Designing a minibinder for a DUF5666 protein

The target is a DUF5666 domain-containing protein from Ectothiorhodospiraceae, and the sequence used here may be just one domain of it. The binding site spans several beta strands and their neighbouring loops, mixing hydrophobic side chains with many acidic ones.

Target sequence: MRGTVTLFNSEDGVAAVETEHGEFTVLGIMDDDAVAVGDIITGDLESLDYQVMNNETRGVSLSVYVEDTELPLEEAEQKLQ

The starting binder is a helical protein of 94 residues: SKKELRREQGAILRKLIRRIRKENKKEFKKKLRKVAFSDDYGSTIEEKGEVIQKWLMDKNPDAIAEAKKQIPEELVKDIFKRFAEFMLRVLLAQ

Here is the predicted structure of the unmutated complex.
């Protein structure tokens, strides 16, 4: 499943990824300098918990914690604060 | 529920990761690699994970005290242990 990083809080290492379904997945990113707004992410964006995903834009693996899935934008924005 | 528990774990984990990035990043990476690649800390992910979990809790007493206001201490320990085990698995898979 593909998604686009729409929001990124670099201080907390948290990204909101807009999926192909127009919903948002909130990821805790454990890798430094591995994500920026606009990056294309592939992985199981609709399942919670620890995962290794891919940043297709940068050609690197991502170690993430999926905090929440299938959120509307407003809820994803709230979690990034 | 399982989903609600994972959401609570995520919030606490976020604070831990932020603390590590600000205060302990080099020390954490060094400790993680030392434990991962040495039999001195045990031979299994579970044994090595416990070493890292205890180290993280010792390094972050304020984060633990804050988390204990919201959830039982045993759950805090489990969150740190699951984090440590995941980071070890990722490192060892490379």
């Amino acid at each position: 499943m593909r998604g686009t990083v729409t929001l990124f809080n670099s201080e907390d290492g948290v990204a909101a990824v807009e999926t192909e379904h127009g919903e948002f997945t909130v990821l805790g990113i454990m890798d430094d300098d591995a994500v920026a707004v606009g990056d294309i992410i592939t992985g199981d964006l609709e399942s919670l918990d620890y995962q290794v995903m891919n940043n297709e834009t940068r050609g690197v693996s991502l170690s993430v914690y999926v905090e929440d899935t299938e959120l509307p934008l407003e809820e994803a924005e709230q979690k990034l604060q | 529920s399982k989903k609600e528990l994972r959401r609570e774990q995520g919030a606490i984990l976020r604070k831990l990761i932020r603390r590590i990035r600000k205060e302990n990043k080099k020390e954490f990476k060094k400790k993680l690699r030392k434990v991962a690649f040495s039999d001195d800390y045990g031979s299994t992910i579970e044994e090595k994970g416990e070493v890292i979990q205890k180290w993280l809790m010792d390094k972050n007493p304020d984060a633990i005290a804050e988390a204990k206001k919201q959830i039982p201490e045993e759950l805090v320990k489990d969150i740190f242990k699951r984090f440590a085990e995941f980071m070890l698995r990722v490192l060892l898979a490379q």

The binder meets the target with helices 1 and 4. Each design below edits the current lead, meaning the best design up to that point, and is compared with it. All structures and binding effects are computed estimates, and confirming them would take experiments.

The first design makes the edits R19V, Q53A, D58N and D62E, spread over helices 1 to 3, where none of the original residues holds a lasting contact with the target. The set is predicted to improve binding. The replacements make no lasting contacts either, and binder Arg18 loses its hold on target Glu11, so the contacts do not explain the gain. This becomes the current lead.

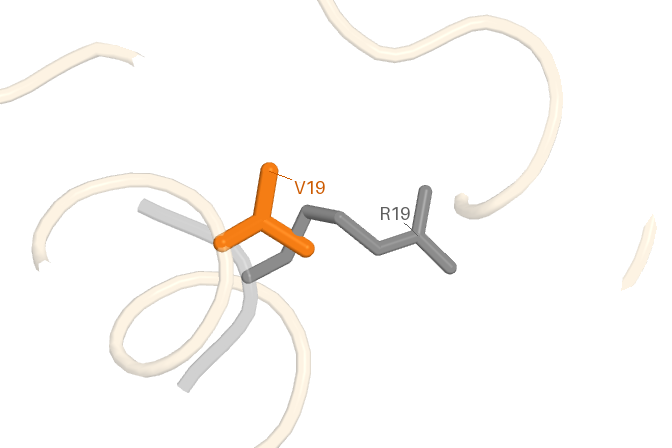
R19V has no target residue near enough to draw; close-ups show the old side chain in gray, the new one in orange and target residues in blue. These views use one predicted model apiece and draw its polar contacts as dashes; the text counts only contacts that most of the models share.

R18Y replaces a helix 1 arginine that forms a salt bridge with target Asp12. Binding is predicted to improve greatly. Tyr18 hydrogen bonds to the backbone of target Ser10 and lies against Glu11, Asp12 and Gly13. Its flat ring and hydroxyl probably suit this turn, where glycine leaves the backbone accessible. The edit joins the current lead.

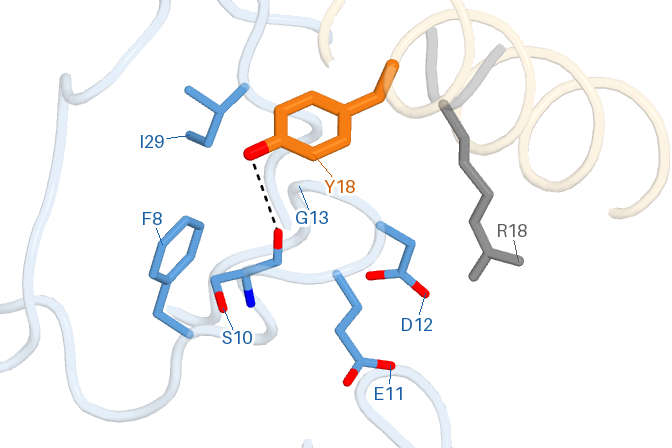
R18Y beside target Ser10, Glu11, Asp12 and Gly13.

On helix 4, F86T changes a phenylalanine that rests against target Tyr50, Gln51, Val52 and Ser63. The edit is predicted to impair binding and is dropped. Thr86 touches target Met30 and Tyr50 but misses the rest of the patch, suggesting that a short side chain cannot span the strands as the ring does.

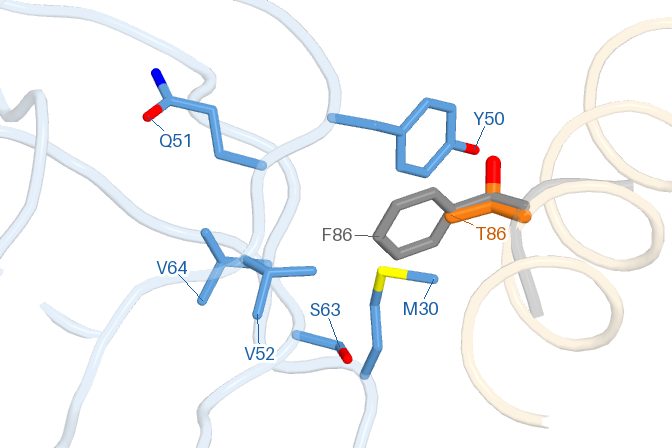
F86T with target Met30, Tyr50, Gln51, Val52 and Ser63.

K25H alters a helix 1 lysine that leans on target Asp32 and pairs with Asp33. Predicted binding stays about the same, and the current lead keeps its lysine. His25 still touches target Asp32 and hydrogen bonds to it, which may offset the lost salt bridge.

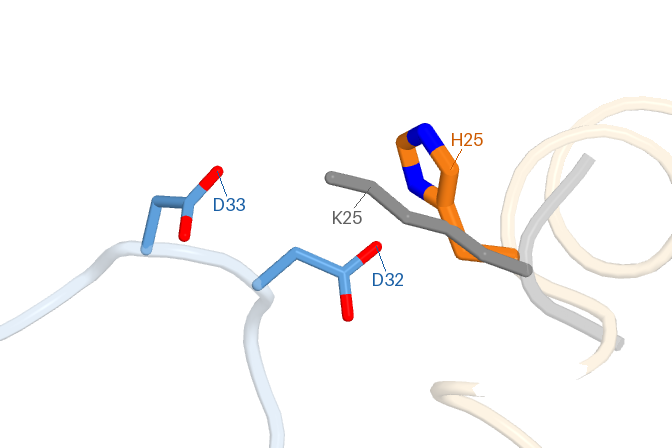
K25H near target Asp32 and Asp33.

R7N, Y18Q and K25D come together on helix 1. Binder Arg7 bonds to the backbone of target Glu67 and pairs with Asp68, Tyr18 covers the target's Ser10 to Gly13 turn, and Lys25 meets target Asp32 and Asp33. The design is predicted to leave binding roughly unchanged and is not adopted. Gln18 touches target Asp12, while Asn7 and Asp25 disengage. The binder also shifts, bringing its Arg14 onto target Val14 and its Ile17 onto target Met30, which may compensate.

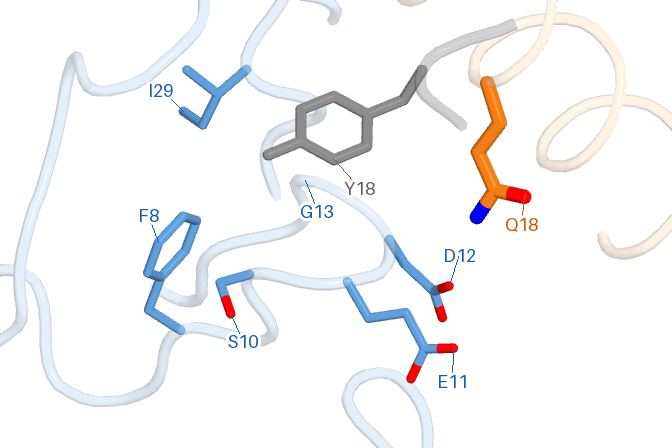
Y18Q beside target Ser10, Glu11, Asp12 and Gly13.

V90Q replaces a helix 4 valine that only grazes target Val52 and Ser63. This single edit is predicted to impair binding severely, so valine stays. Gln90 grazes the same residues, but the binder shifts, its Arg14 leaving target Tyr65 and its Lys15 no longer resting on target Asp12 and Val14. A longer, polar side chain may fit poorly here and disturb the seating of helix 1.

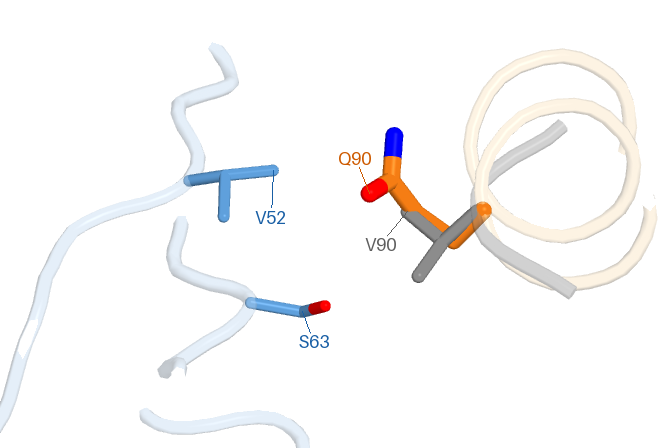
V90Q next to target Val52 and Ser63.

The next design combines R21W, F86M and M87R. Arg21, on helix 1, bonds to the backbone of target Met30 and pairs with Asp32. On helix 4, Phe86 covers its strand patch and Met87 brushes target Met30 and Asp31. Predicted binding is greatly impaired, and the design is set aside. The binder sits differently, with Trp21 on target Met30, Arg87 engaging target Met30, Asp31 and Ser63, and Met86 out of contact. The new interactions apparently cannot replace the old ones, though no single edit can be blamed.

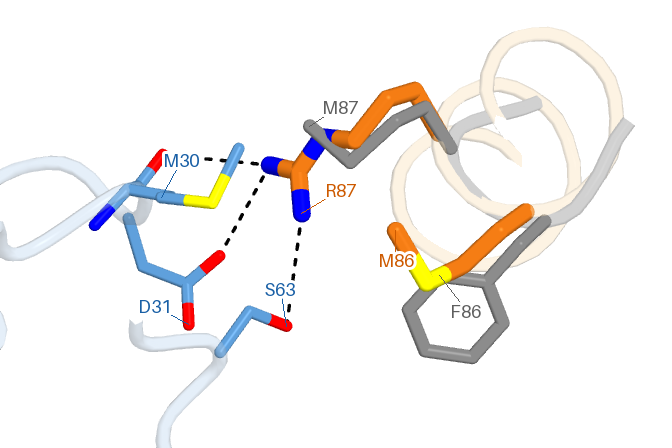
F86M and M87R near target Met30, Asp31 and Ser63, with the old binder laid onto the new pose.

R14E, K22E and F86M involve both contact helices. Binder Arg14 lies against target Tyr65 and pairs with Glu67, Lys22 bonds to the backbone of target Ser10, and Phe86 spans the strands. Together they are predicted to impair binding sharply, and none is kept. The variant cannot be placed reliably, so its contacts are unknown. Two new glutamates facing an acidic surface plausibly cause repulsion, on top of the loss of the ring.

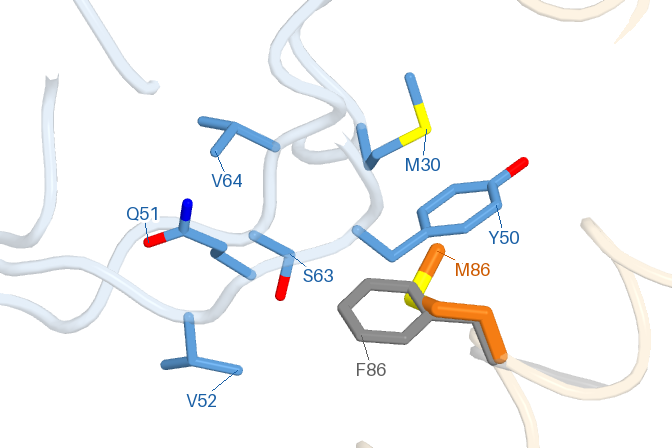
F86M near target Tyr50, Gln51, Val52 and Ser63, with the variant laid onto the earlier design's pose.

Another design carries E4Q, K15A, R82K and F86L. On helix 1, Glu4 has no regular partner, while Lys15 pairs with target Asp12 and touches Val14. On helix 4, Arg82 skims target Tyr50 beside the patch under Phe86. The combination is predicted to impair binding greatly and is discarded. Gln4 and Ala15 make no lasting contact, Lys82 rests on target Tyr50, and Leu86 keeps only target Gln51 and Ser63. The lost salt bridge and reduced strand coverage may both contribute.

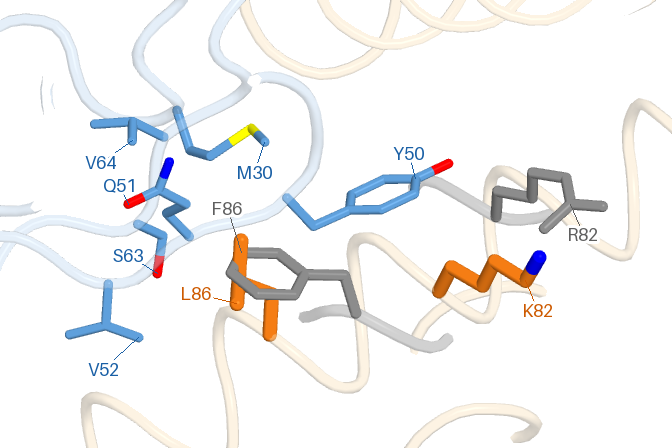
F86L and R82K with target Tyr50, Gln51, Val52 and Ser63.

R14I, K22L and F86L put aliphatic side chains in place of those that meet target Tyr65 and Glu67, the Ser10 backbone and the strand patch, respectively. A large impairment of binding is predicted, and the current lead stands. No dependable binding arrangement emerges. Since no negative charge is added, simply losing the original interactions may be enough to do the damage.

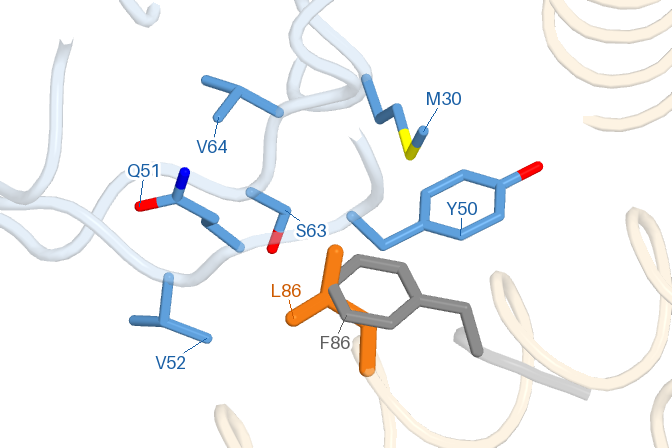
F86L among target Met30, Tyr50, Gln51, Val52 and Ser63.

K15Y, F86L and M87L change the lysine paired with target Asp12, the ring on the strands and the methionine at the edge of target Met30 and Asp31. These edits are predicted to impair binding strongly and are left behind. The binder's position is too uncertain to read contacts from. F86L is shared with the previous two designs, which makes it a suspect, but it is never tested alone.

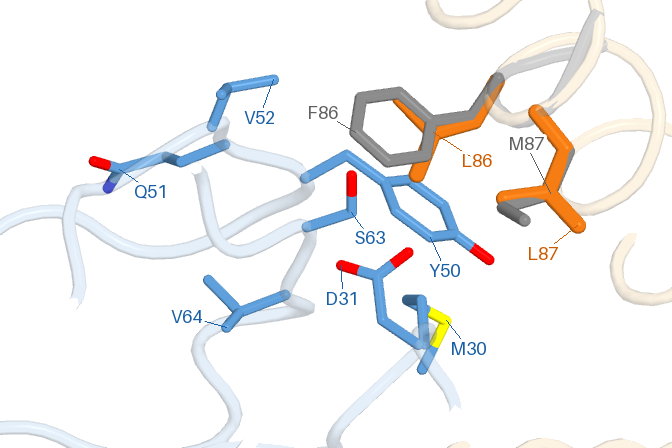
F86L and M87L near target Met30, Asp31, Tyr50 and Ser63, with the variant laid onto the earlier design's pose.

R21N shortens the arginine that bonds to the target's Met30 backbone and pairs with Asp32. On its own, it is predicted to impair binding greatly, so Arg21 stays. Asn21 preserves the backbone bond but not the salt bridge, and binder Lys15 and Lys22 lose contacts around the target's Ser10 to Val14 stretch. The cost may come from this wider loosening of helix 1.

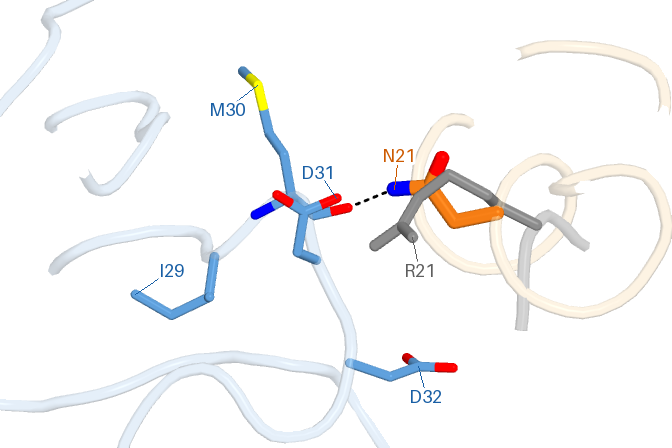
R21N beside target Ile29, Met30, Asp31 and Asp32.

A53Q restores the starting residue on helix 2, where the alanine has no regular target partner. Predicted binding is essentially unchanged, and the current lead retains Ala53. Gln53 also stays out of the interface, suggesting that this position contributed little to the first design's gain.

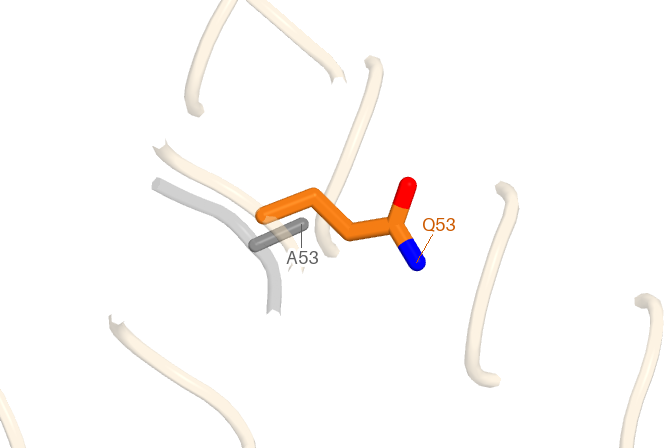
A53Q, with no target residue near enough to draw.

Y18L, V19K, K22Q and F83M are tried together. Binder Tyr18 and Lys22 hold the target's Ser10 turn, Val19 brushes target Glu11, and Phe83 on helix 4 lies against target Met30 and Tyr50. The design is predicted to impair binding severely and is dropped. Met83 still touches both partners, but Leu18 and Gln22 make only glancing contact and Lys19 makes none that lasts. Binder Arg21 also loses its salt bridge, so a weaker grip by helix 1 is a likely cause.

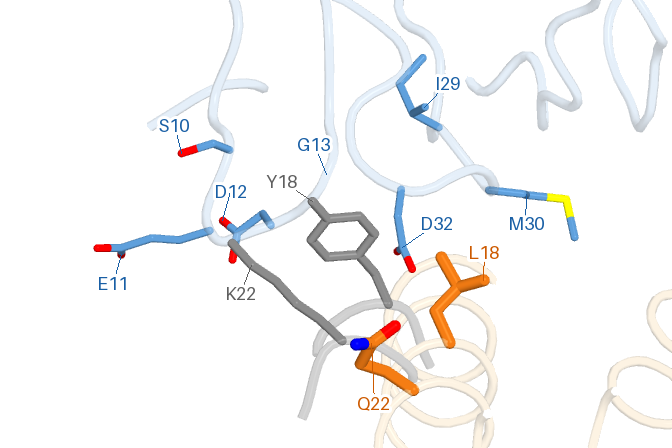
Y18L and K22Q with target Ser10, Glu11, Asp12, Ile29 and Asp32.

Y18R, R21I and I79E replace the tyrosine on the target's Ser10 turn, the arginine at target Met30 and Asp32, and a helix 4 isoleucine that skims target Tyr50. Binding is predicted to improve, and all three edits enter the current lead. Arg18 now bonds to the backbone of target Asp12 and stretches across Gly13, Gly28, Ile29 and Met30. Ile21 lightly touches target Met30, Glu79 hydrogen bonds to target Tyr50, and binder Arg14 and Ile17 settle onto Met30. Removing Arg21 may let Arg18 reach a spot it did not occupy at the start, while binder Lys25 takes over the salt bridge to target Asp32. The gain belongs to the combination.

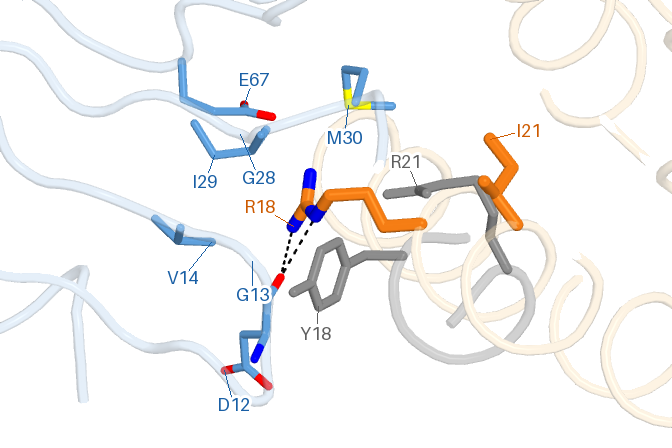
Y18R and R21I with target Asp12, Gly13, Gly28, Ile29 and Met30.

R18K, F83H and F86P alter that outstretched arginine and the two binder rings around target Tyr50. They are predicted to impair binding greatly and are not kept. Lys18 reaches only target Ile29 and Met30, His83 keeps target Met30 and Tyr50, and Pro86 loses target Val52 and Ser63. Binder Arg14 and Lys15 lose their salt bridges as well. Beyond these losses, proline may distort helix 4.

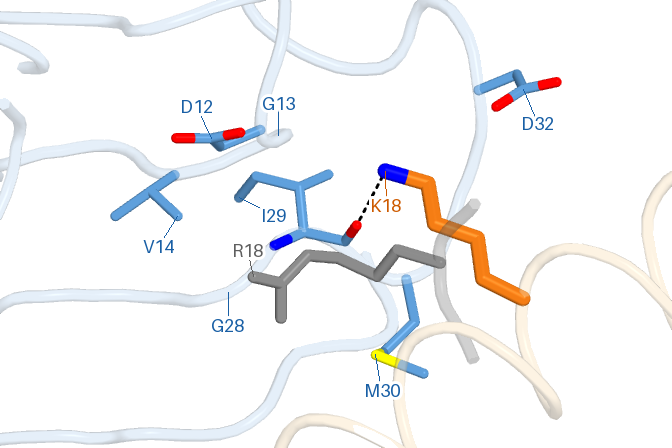
R18K near target Asp12, Gly13, Gly28, Ile29 and Met30.

R18M, K25Y and F86Y change the arginine lying across target Gly13 and Gly28, the lysine paired with target Asp32, and the phenylalanine on the strands. Predicted binding is sharply impaired, leaving the current lead in place. With no trustworthy placement, the cause is uncertain. Two positive charges are gone, and the added hydroxyl of Tyr86 may be hard to accommodate.

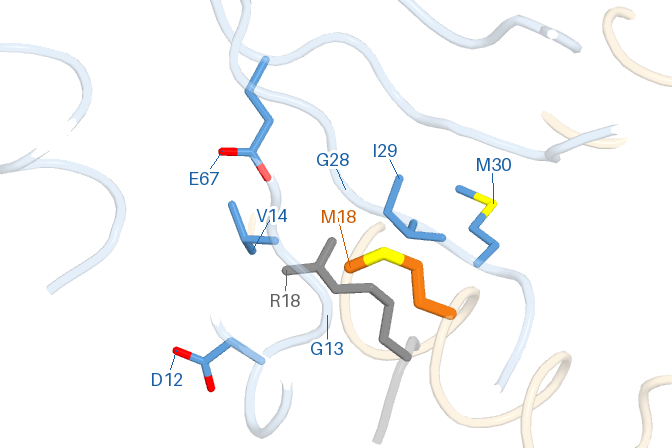
R18M with target Asp12, Gly13, Gly28, Ile29 and Met30.

R18N changes only the arginine that links the target's Asp12 backbone to its Gly28 to Met30 stretch. The edit is predicted to impair binding greatly and is rejected. Asn18 just grazes target Asp12, Ile29 and Met30, and binder Arg14 and Ile17 slip off Met30. Asparagine can form hydrogen bonds, but it seems too short to fill this space.

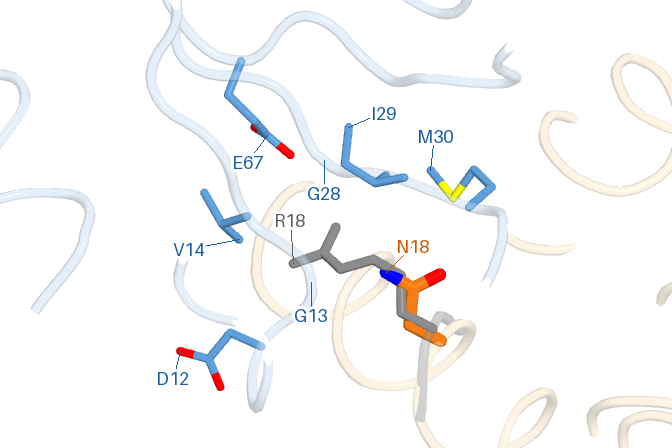
R18N beside target Asp12, Gly13, Gly28, Ile29 and Met30.

The best design overall is the one produced by Y18R, R21I and I79E, and it is predicted to bind far better than the start. Its net edits are R19V, R21I, Q53A, D58N, D62E and I79E, since position 18 has returned to arginine.

Final sequence: SKKELRREQGAILRKLIRVIIKENKKEFKKKLRKVAFSDDYGSTIEEKGEVIAKWLMNKNPEAIAEAKKQIPEELVKDEFKRFAEFMLRVLLAQ

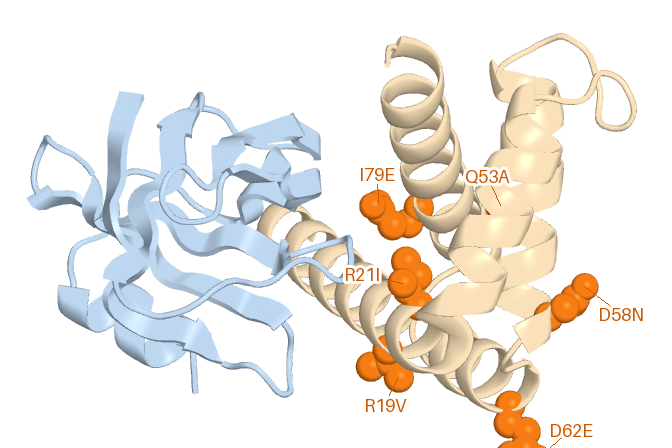
The final complex, with the target in pale blue, the binder in pale orange and the side chains that differ from the start as orange spheres.

Against this target, the predictions favor a positively charged helix 1, with binder Arg7, Arg14, Lys15 and Lys25 facing target Asp68, Glu67, Asp12 and Asp32, respectively. Positions 7 and 25 appear the most forgiving of these. Binder position 18 does best with a large side chain that both covers the surface and hydrogen bonds to the target backbone, and it is best chosen together with position 21. Tyrosine is favored alongside Arg21, while the best design combines Arg18 with Ile21 and Glu79.

On helix 4, the predictions favor a hydrophobic face, with Phe83 on target Met30 and Tyr50, Phe86 across target Tyr50, Gln51, Val52 and Ser63, and a compact Val90 by target Val52. Binder Glu79 and Arg82 add polar contacts to target Tyr50 and Asp49. The clearest things to avoid are asparagine at binder position 18 or 21, threonine at 86 and glutamine at 90. Every design that replaces Phe86, Arg14 or Lys15 is also predicted to bind worse, though for the last two the evidence comes only from designs that change Phe86 too.